The starting design is a 126-residue nanobody that sits on a tetratricopeptide repeat protein from Bacteroidota, reaching it with all three CDR loops. Every structure and outcome here is computed, and none rests on a binding measurement. Residues are numbered sequentially along each chain, with no antibody numbering scheme.

Target sequence: MTVEEFLNTLQLEHPPDHFPPLLRALWYEKKGDWNTAHRLVQTIHTPRACRIHAYLHRRNGDNENAAYWYQKARQPYPSVDPEKEWEILLAKLL

Starting nanobody: QVQLQESGGGLVQAGGSLRLSCAASGSFSKNDDMGWYRQAPGKEREFVAGIDYDGDTDYADSVKGRFTISRDNAKNTVYLQMNSLKPEDTAVYYCAVVRPGWDWRPVSPGSPNVYWGQGTQVTVSS

Backbone model:
């Protein structure tokens, strides 16, 4: 799936059924449904899931929780804007 | 179509070491995660260690500090260095490729998001 194909799915009411959980989390966050994105990611313990979990708290302005989850992911707190971070995270899942 | 070939299993005395290797070929994506799982007789397959393409890792608690997963992206190969082996580490060890965005634990054997190797036996004698 290309980035353009993914972005086209944002016109749908729900993410495609075949999307893996972390891709669904980025989809819901982009649609403005932070709570659904957070529920999807909080049960997954991979390093990538921890990084996306951190991103969600960063977007919500909860910088202390974001820092905790970046540390769990063994990543520094990003210097790039959150919009660019979302693009980087998406590219790793496509 | 991902093909996985494990090697390095065998018989070892308790306290010993083994290094497992798994070479991946076919439709293997650079964004795919790789991992090691194990299955002892009469038990379900369990997660041992995982590593993503960026080299970030996670381990089952039972192997932390004794096992190290590593990955050579140029060779599409994942390794498991197993130190301080115990009899309870006796199992068939399976290499796996996991599509990005899925959890490493737990993984159902028939799941379409995971590709399995054929396994290699590790036996730790007391």
């Amino acid at each position: 799936m290309t980035v353009e194909e993914f972005l086209n799915t944002l016109q749908l009411e729900h993410p495609p059924d075949h999307f893996p959980p972390l891709l669904r989390a980025l989809w819901y966050e982009k649609k403005g449904d932070w709570n659904t994105a957070h529920r999807l990611v909080q049960t997954i313990h991979t390093p990538r899931a921890c990084r996306i979990h951190a991103y969600l708290h960063r977007r919500n302005g909860d910088n202390e929780n974001a820092a905790y989850w970046y540390q769990k992911a063994r990543q520094p707190y990003p210097s790039v804007d959150p919009e660019k971070e979302w693009e980087i995270l998406l590219a790793k899942l496509l | 179509q991902v093909q996985l070939q494990e090697s390095g299993g065998g018989l070892v005395q308790a306290g010993g070491s083994l290094r497992l290797s798994c070479a991946a070929s076919g439709s293997f994506s650079k964004n795919d995660d790789m991992g090691w799982y194990r299955q002892a007789p009469g038990k379900e397959r369990e997660f041992v260690a995982g590593i993503d393409y960026d080299g970030d890792t996670d381990y089952a608690d039972s192997v932390k500090g004794r096992f190290t997963i590593s990955r050579d992206n140029a060779k599409n190969t994942v390794y498991l260095q197993m130190n301080s082996l115990k009899p309870e580490d006796t199992a068939v060890y399976y290499c796996a490729v996991v599509r990005p965005g899925w959890d490493w634990r737990p993984v159902s054997p028939g799941s379409p998001n995971v590709y399995w190797g054929q396994g290699t036996q590790v036996t730790v004698s007391s």

In CDR1, the binder's N31 hydrogen-bonds to the backbone of target L94, and D33 forms a salt bridge with target R48. In CDR2, D54 pairs with target K92, D56 rests against target P47 and hydrogen-bonds to Q75, and T57 hydrogen-bonds to target R74. In CDR3, P100 lies against target L93, and G101 makes a main-chain hydrogen bond with target L22. W102 then covers the target's P20 and P21, D103 its I44, and W104 its T46 and P47. This design is our initial baseline, the best so far, on which each variant is built and against which it is judged.

With D to T at position 52 and D to G at position 56, the binder is predicted to hold the target far more loosely than the baseline does. No reliable pose emerges. In the baseline, D52 only grazes target P47 and R48, while D56 meets P47 and Q75. The pair removes negative charge near an arginine, and glycine leaves no side chain for Q75, but either mutation could be responsible.

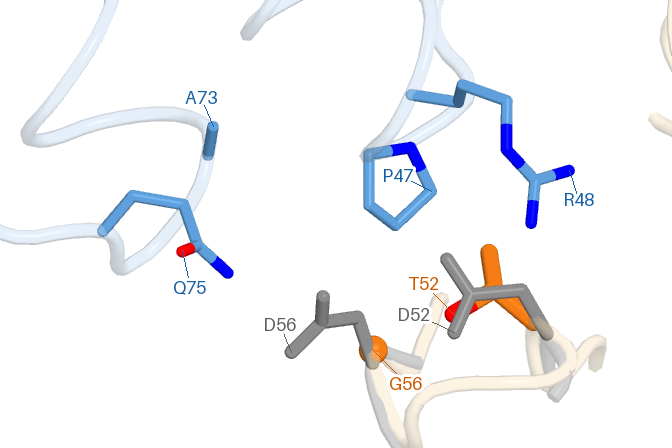
D to T at 52 and D to G at 56, overlaid on the baseline pose near target P47, R48 and Q75, with old side chains gray, new ones orange and target residues blue. Throughout, dashed lines are the polar contacts of just the one model drawn; only those that persist from model to model count as bonds in the text.

The next variant combines D to E at position 58, G to V at 101, W to R at 102 and D to S at 103. Predicted binding deteriorates sharply, and the complex cannot be placed with confidence. Binder D58 only brushes target H45, but the other positions meet target L22, P20, P21 and I44. Valine may restrict the backbone at 101, and arginine is a poor substitute for an indole lying over prolines.

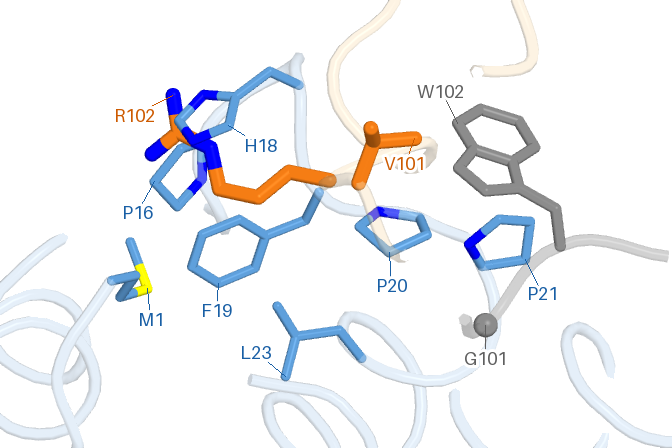
W to R at 102 and G to V at 101, overlaid on the baseline pose beside target H18, P20 and P21.

With D to Y at position 54 and G to S at 101, predicted affinity falls steeply. Tyrosine cannot reproduce the salt bridge to target K92, and serine may disturb the turn that presents the binder's backbone to target L22. Without a dependable pose, both explanations remain inferences.

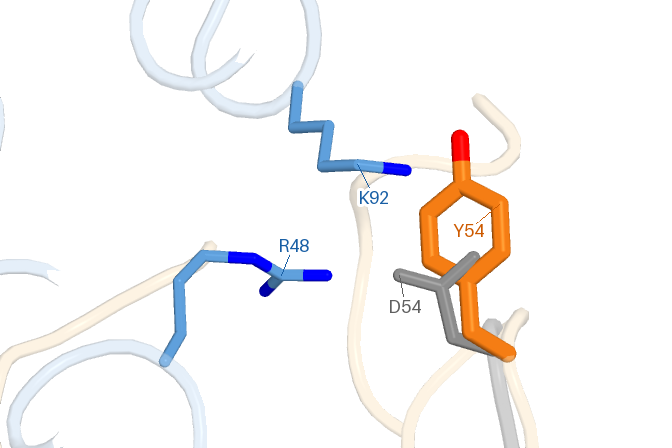
D to Y at 54, overlaid on the baseline pose next to target R48 and K92.

Incorporating D to N at position 52 and D to V at 56 is expected to reduce affinity greatly. Again the binding mode is unresolved. Asparagine keeps the shape of D52 without its charge, and valine could plausibly lie against target P47 but cannot hydrogen-bond to Q75 through its side chain. Both attempts on this pair of aspartates remove their charges, and neither separates their roles.

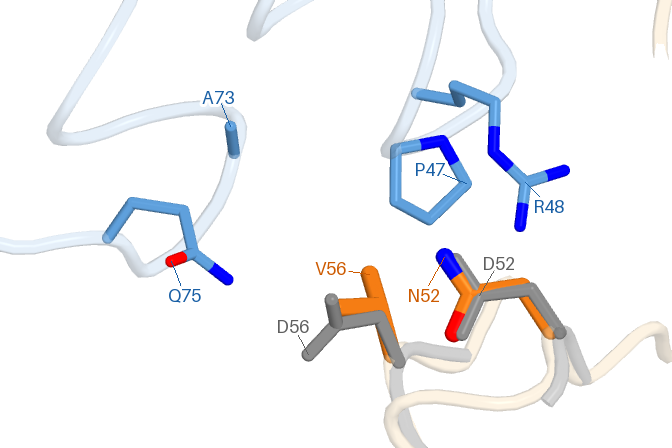
D to N at 52 and D to V at 56, overlaid on the baseline pose by target P47, R48 and Q75.

Computationally, the binder carrying P to D at position 100 binds very unfavorably compared with the baseline. This single mutation is enough to leave no credible pose. The proline lies against target L93, so the likely cost is putting a carboxylate, which prefers water, against a hydrocarbon side chain.

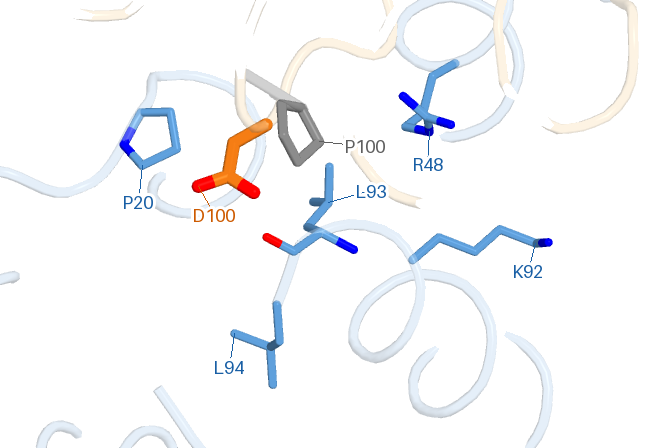
P to D at 100, overlaid on the baseline pose among target P20, K92 and L93.

After N to Q at position 31, D to Y at 54, W to F at 102 and W to N at 104, the modelled hold on the target is far looser than the baseline's. No convincing complex forms. Glutamine lengthens the side chain that reaches the backbone of target L94, tyrosine gives up the charge facing K92, and both tryptophans shrink, leaving less surface to cover the target's prolines. The blame cannot be divided among them.

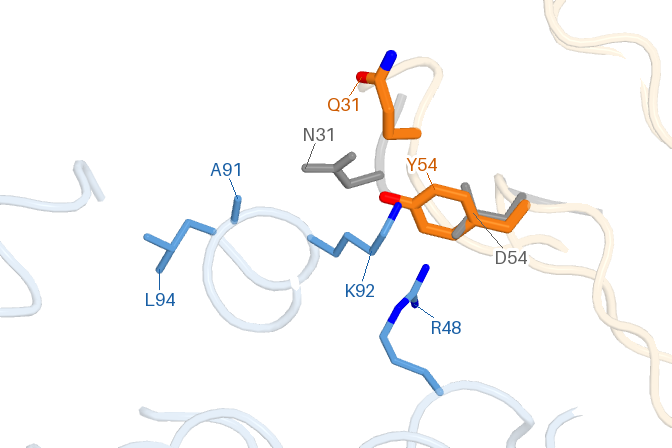
D to Y at 54 and N to Q at 31, overlaid on the baseline pose near target R48, K92 and L94.

Another variant has T to D at position 57, P to Y at 100, D to T at 103 and W to H at 104. Computed binding deteriorates severely, with no settled pose. The original residues meet target R74, L93, I44 and T46 with P47, respectively. An acid near R74 looks reasonable, but any benefit could be masked by a bulky ring at 100 or a smaller, more polar one at 104.

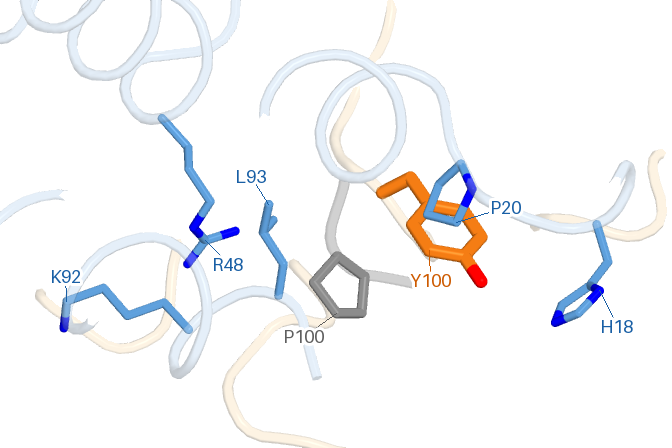
P to Y at 100, overlaid on the baseline pose beside target P20, K92 and L93.

With D to S at position 33, D to L at 54, D to G at 58 and G to A at 101, the expected affinity drops a long way. The binder finds no trustworthy placement. It has given up the partners of both target R48 and K92, a sufficient explanation in principle, although the changes near target H45 and L22 may also contribute.

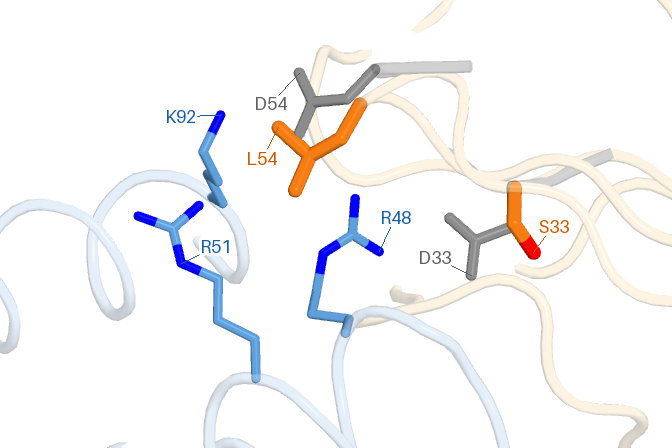
D to L at 54 and D to S at 33, overlaid on the baseline pose facing target R48, R51 and K92.

Incorporating P to E at position 106 is predicted to boost affinity greatly, and this variant becomes the baseline. Neither residue makes a lasting contact with the target, so the contacts do not readily explain a gain this large. Elsewhere, binder D52 now lies against target R48, and D54 pairs with R48 as well as K92. Removing the proline may let CDR3 settle differently, or the added negative charge may suit this basic surface.

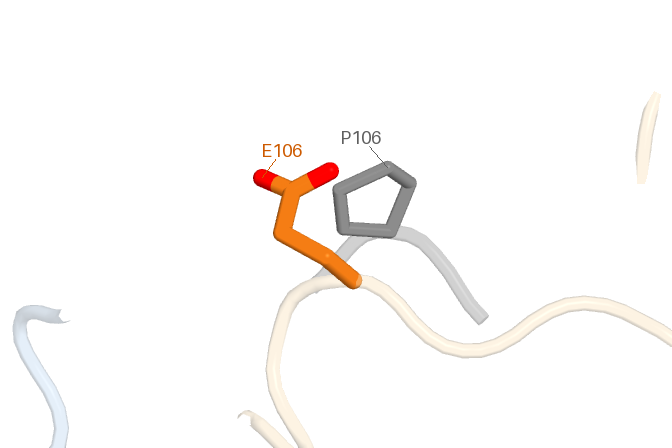
P to E at 106, with no target residue close enough to be drawn.

In the calculations, a binder with D to S at position 54, D to T at 58, P to V at 100 and G to A at 101 compares very poorly with this new baseline. Its pose is undetermined. Binder D58 and P100 touch the target only lightly here, whereas D54 bridges target R48 and K92 and G101 bonds to L22. That makes the latter pair the more obvious suspects.

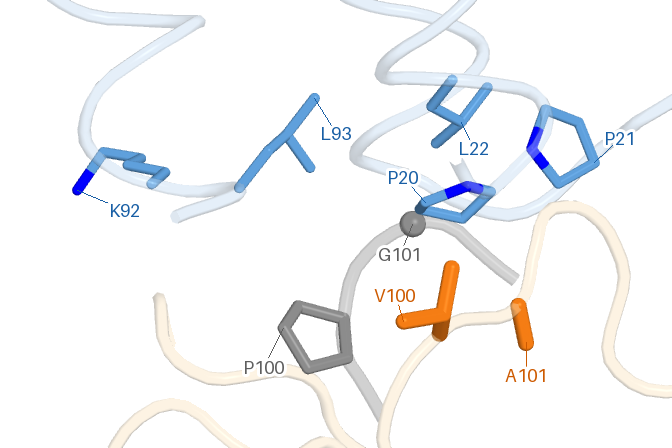
P to V at 100 and G to A at 101, overlaid on the baseline pose near target P20, L22 and L93.

After D to F at position 54 alone, the binder is predicted to grip the target much more loosely than the baseline does. A well-defined pose is lost, and this time the mutation responsible is clear. Phenylalanine puts a large neutral ring where a compact carboxylate paired with target R48 and K92. A need for that charge would fit every variant so far that replaces D54.

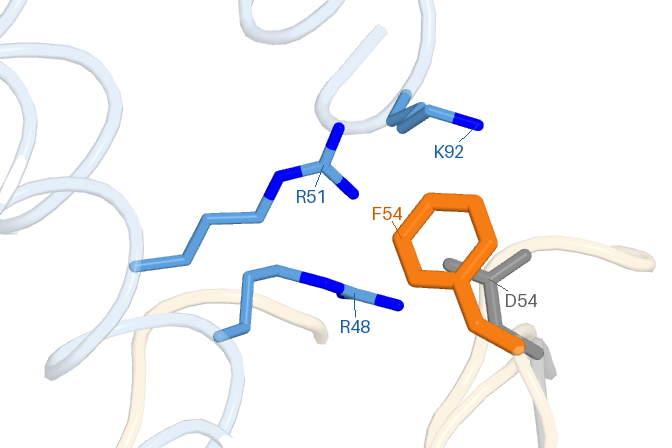
D to F at 54, beside target R48, R51 and K92.

With P to A at position 100, modelled binding remains comparable, and the baseline is kept. Alanine skims target P20, K92 and L93 as proline did, and also R48. Binder N31 gains a hydrogen bond involving the backbone with target R48, and D56 regains its bond to Q75. Against that, D52 loses its packing and salt bridge with R48, and D54 its packing on K92. Since alanine is tolerated where aspartate was not, a small nonpolar residue seems to suffice.

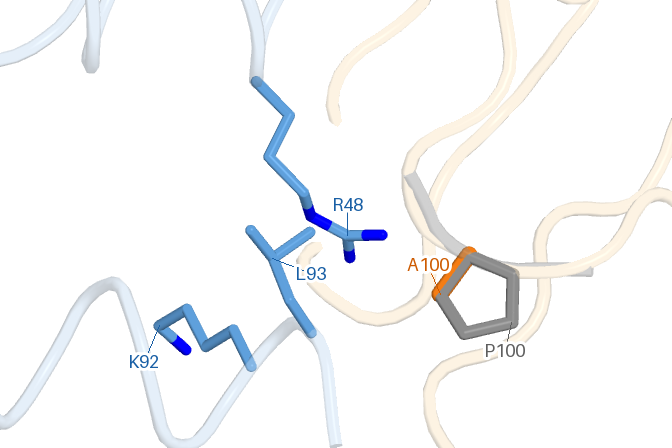
P to A at 100, near target R48, K92 and L93.

With Y to D at position 53 and T to A at 57, predicted affinity rises, and both mutations are carried forward. The tyrosine only grazed target R48, while the aspartate forms salt bridges with R48 and K92, although neighboring binder D54 stops packing against K92. Position 57 keeps its hydrogen bond to target R74, because that bond uses the binder's backbone. The new charge pairing is the likelier source of the gain, but neither mutation is tested alone.

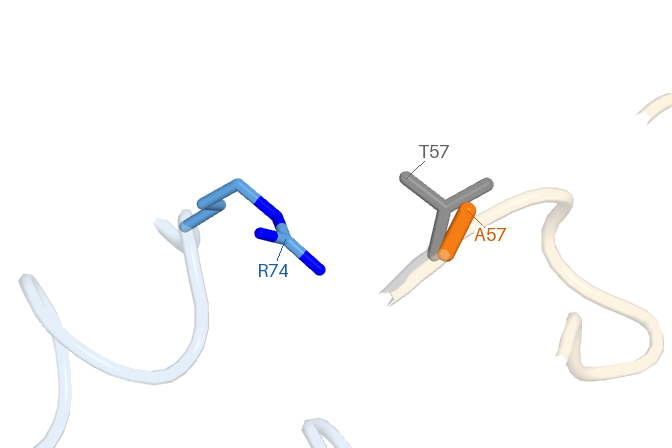
T to A at 57, next to target R74.

Introducing D to F at position 54, W to Y at 102, R to E at 105 and N to H at 113 is expected to cut affinity drastically. No firm pose remains. Phenylalanine at 54 was already damaging alone, and it again removes salt bridges to target R48 and K92. We therefore learn little about the smaller ring over target P20 and P21, the charge reversal near H45 and T46, or position 113, which has no stable contact.

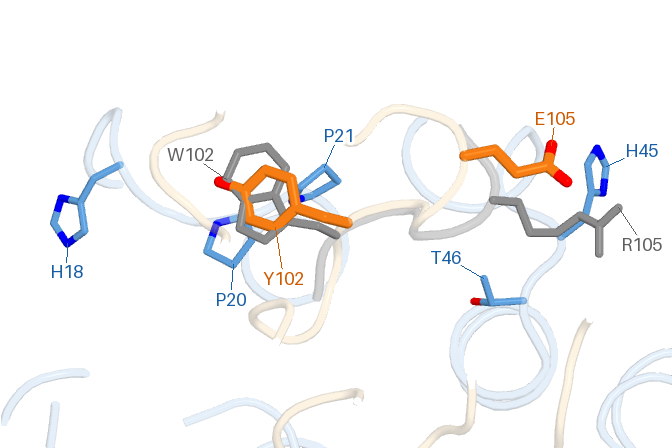
W to Y at 102 and R to E at 105, near target P20, P21, H45 and T46.

Computationally, the binder carrying D to Y at position 32 and R to K at 99 binds comparably to the baseline, which stays in place. Neither position engages the target persistently before or after. Losing an aspartate has no evident cost in this pair, which suggests that the placement of an acid matters more than overall charge.

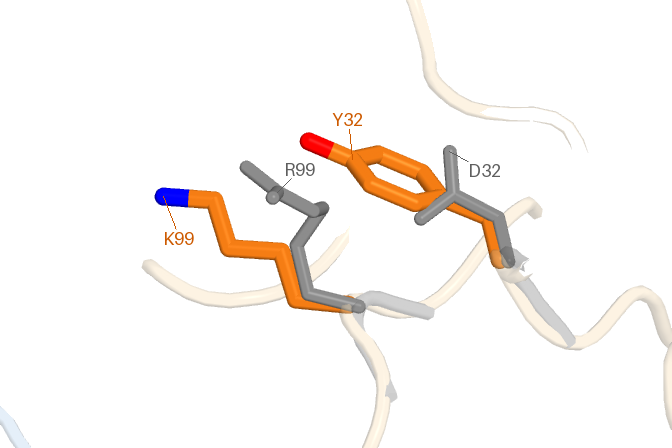
D to Y at 32 and R to K at 99, with no target residue near enough to be drawn.

After D to Q at position 33, D to E at 56, P to F at 100 and W to N at 104, the predicted hold is far weaker than the baseline's. The pose is again uncertain. Glutamine removes a salt bridge to target R48, glutamate lengthens the side chain beside P47, phenylalanine may crowd L93, and asparagine covers less of T46 and P47. Any of these could matter.

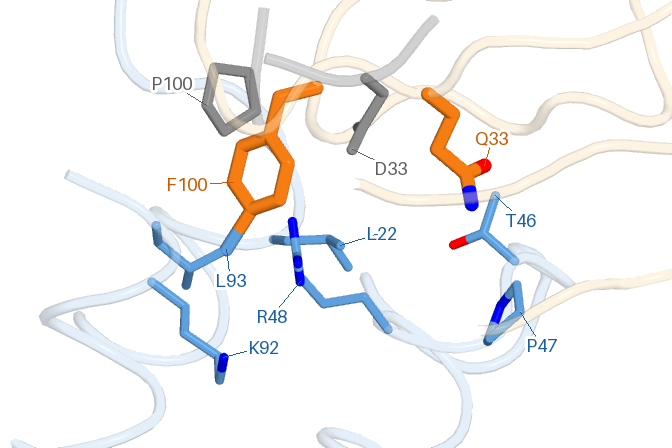
P to F at 100 and D to Q at 33, among target P47, R48, K92 and L93.

With S to F at position 29, D to Y at 32, P to A at 100 and N to Y at 113, predicted binding improves, and this variant becomes the baseline. None of the new aromatics makes a sustained target contact, and A100 only brushes target P20, K92 and L93, where proline sat against L93. The gain in contacts comes at unchanged binder R99, which now hydrogen-bonds to the backbone of target H18 and lies against P20. The loops may have shifted, but no single mutation can be credited.

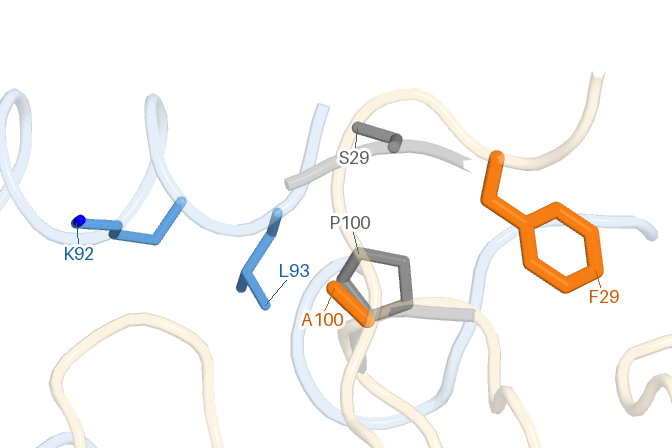
P to A at 100 and S to F at 29, with target K92 and L93.

That variant is the best overall, with a confidently modelled interface and far better predicted binding than the start. It carries F29, Y32, D53, A57, A100, E106 and Y113.

Final nanobody: QVQLQESGGGLVQAGGSLRLSCAASGSFFKNYDMGWYRQAPGKEREFVAGIDDDGDADYADSVKGRFTISRDNAKNTVYLQMNSLKPEDTAVYYCAVVRAGWDWREVSPGSPYVYWGQGTQVTVSS

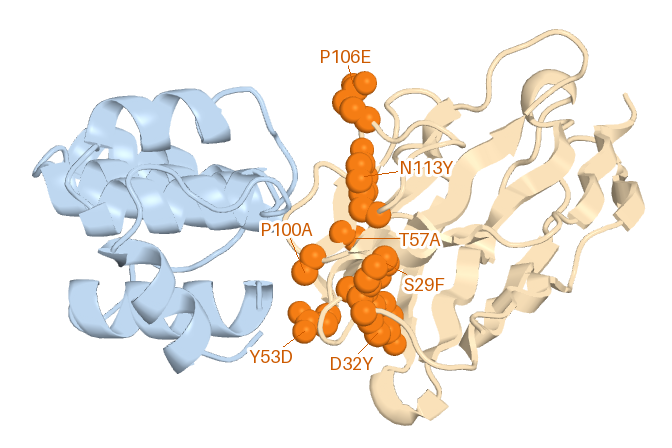
The final complex, with the target pale blue, the binder pale orange and side chains that differ from the start as orange spheres.

For this target, the predictions favor an acidic CDR2 facing its R48 and K92. Binder D52 pairs with R48, and D53 and D54 pair with both, with the firmest evidence for keeping D54. The binder's D33 salt bridge is absent from the final model. Around the acids, binder N31 bonds to the backbone of target A91 and L94, D56 meets P47 and Q75, and position 57 reaches R74 through its backbone, so alanine serves there.

In CDR3, the predictions favor a small nonpolar residue at 100, glycine at 101 for the bond to target L22, and tryptophans at 102 and 104 over the target's prolines, with D103 against I44 and R99 reaching H18 and P20. Positions 101 to 104 were changed only in combinations, so their individual needs are less certain. Glutamate is favored over proline at 106 despite making no steady contact. The clearest things to avoid are a neutral ring in place of D54 and an acid at 100, and variants that replace several established contact residues at once consistently fare badly in the models.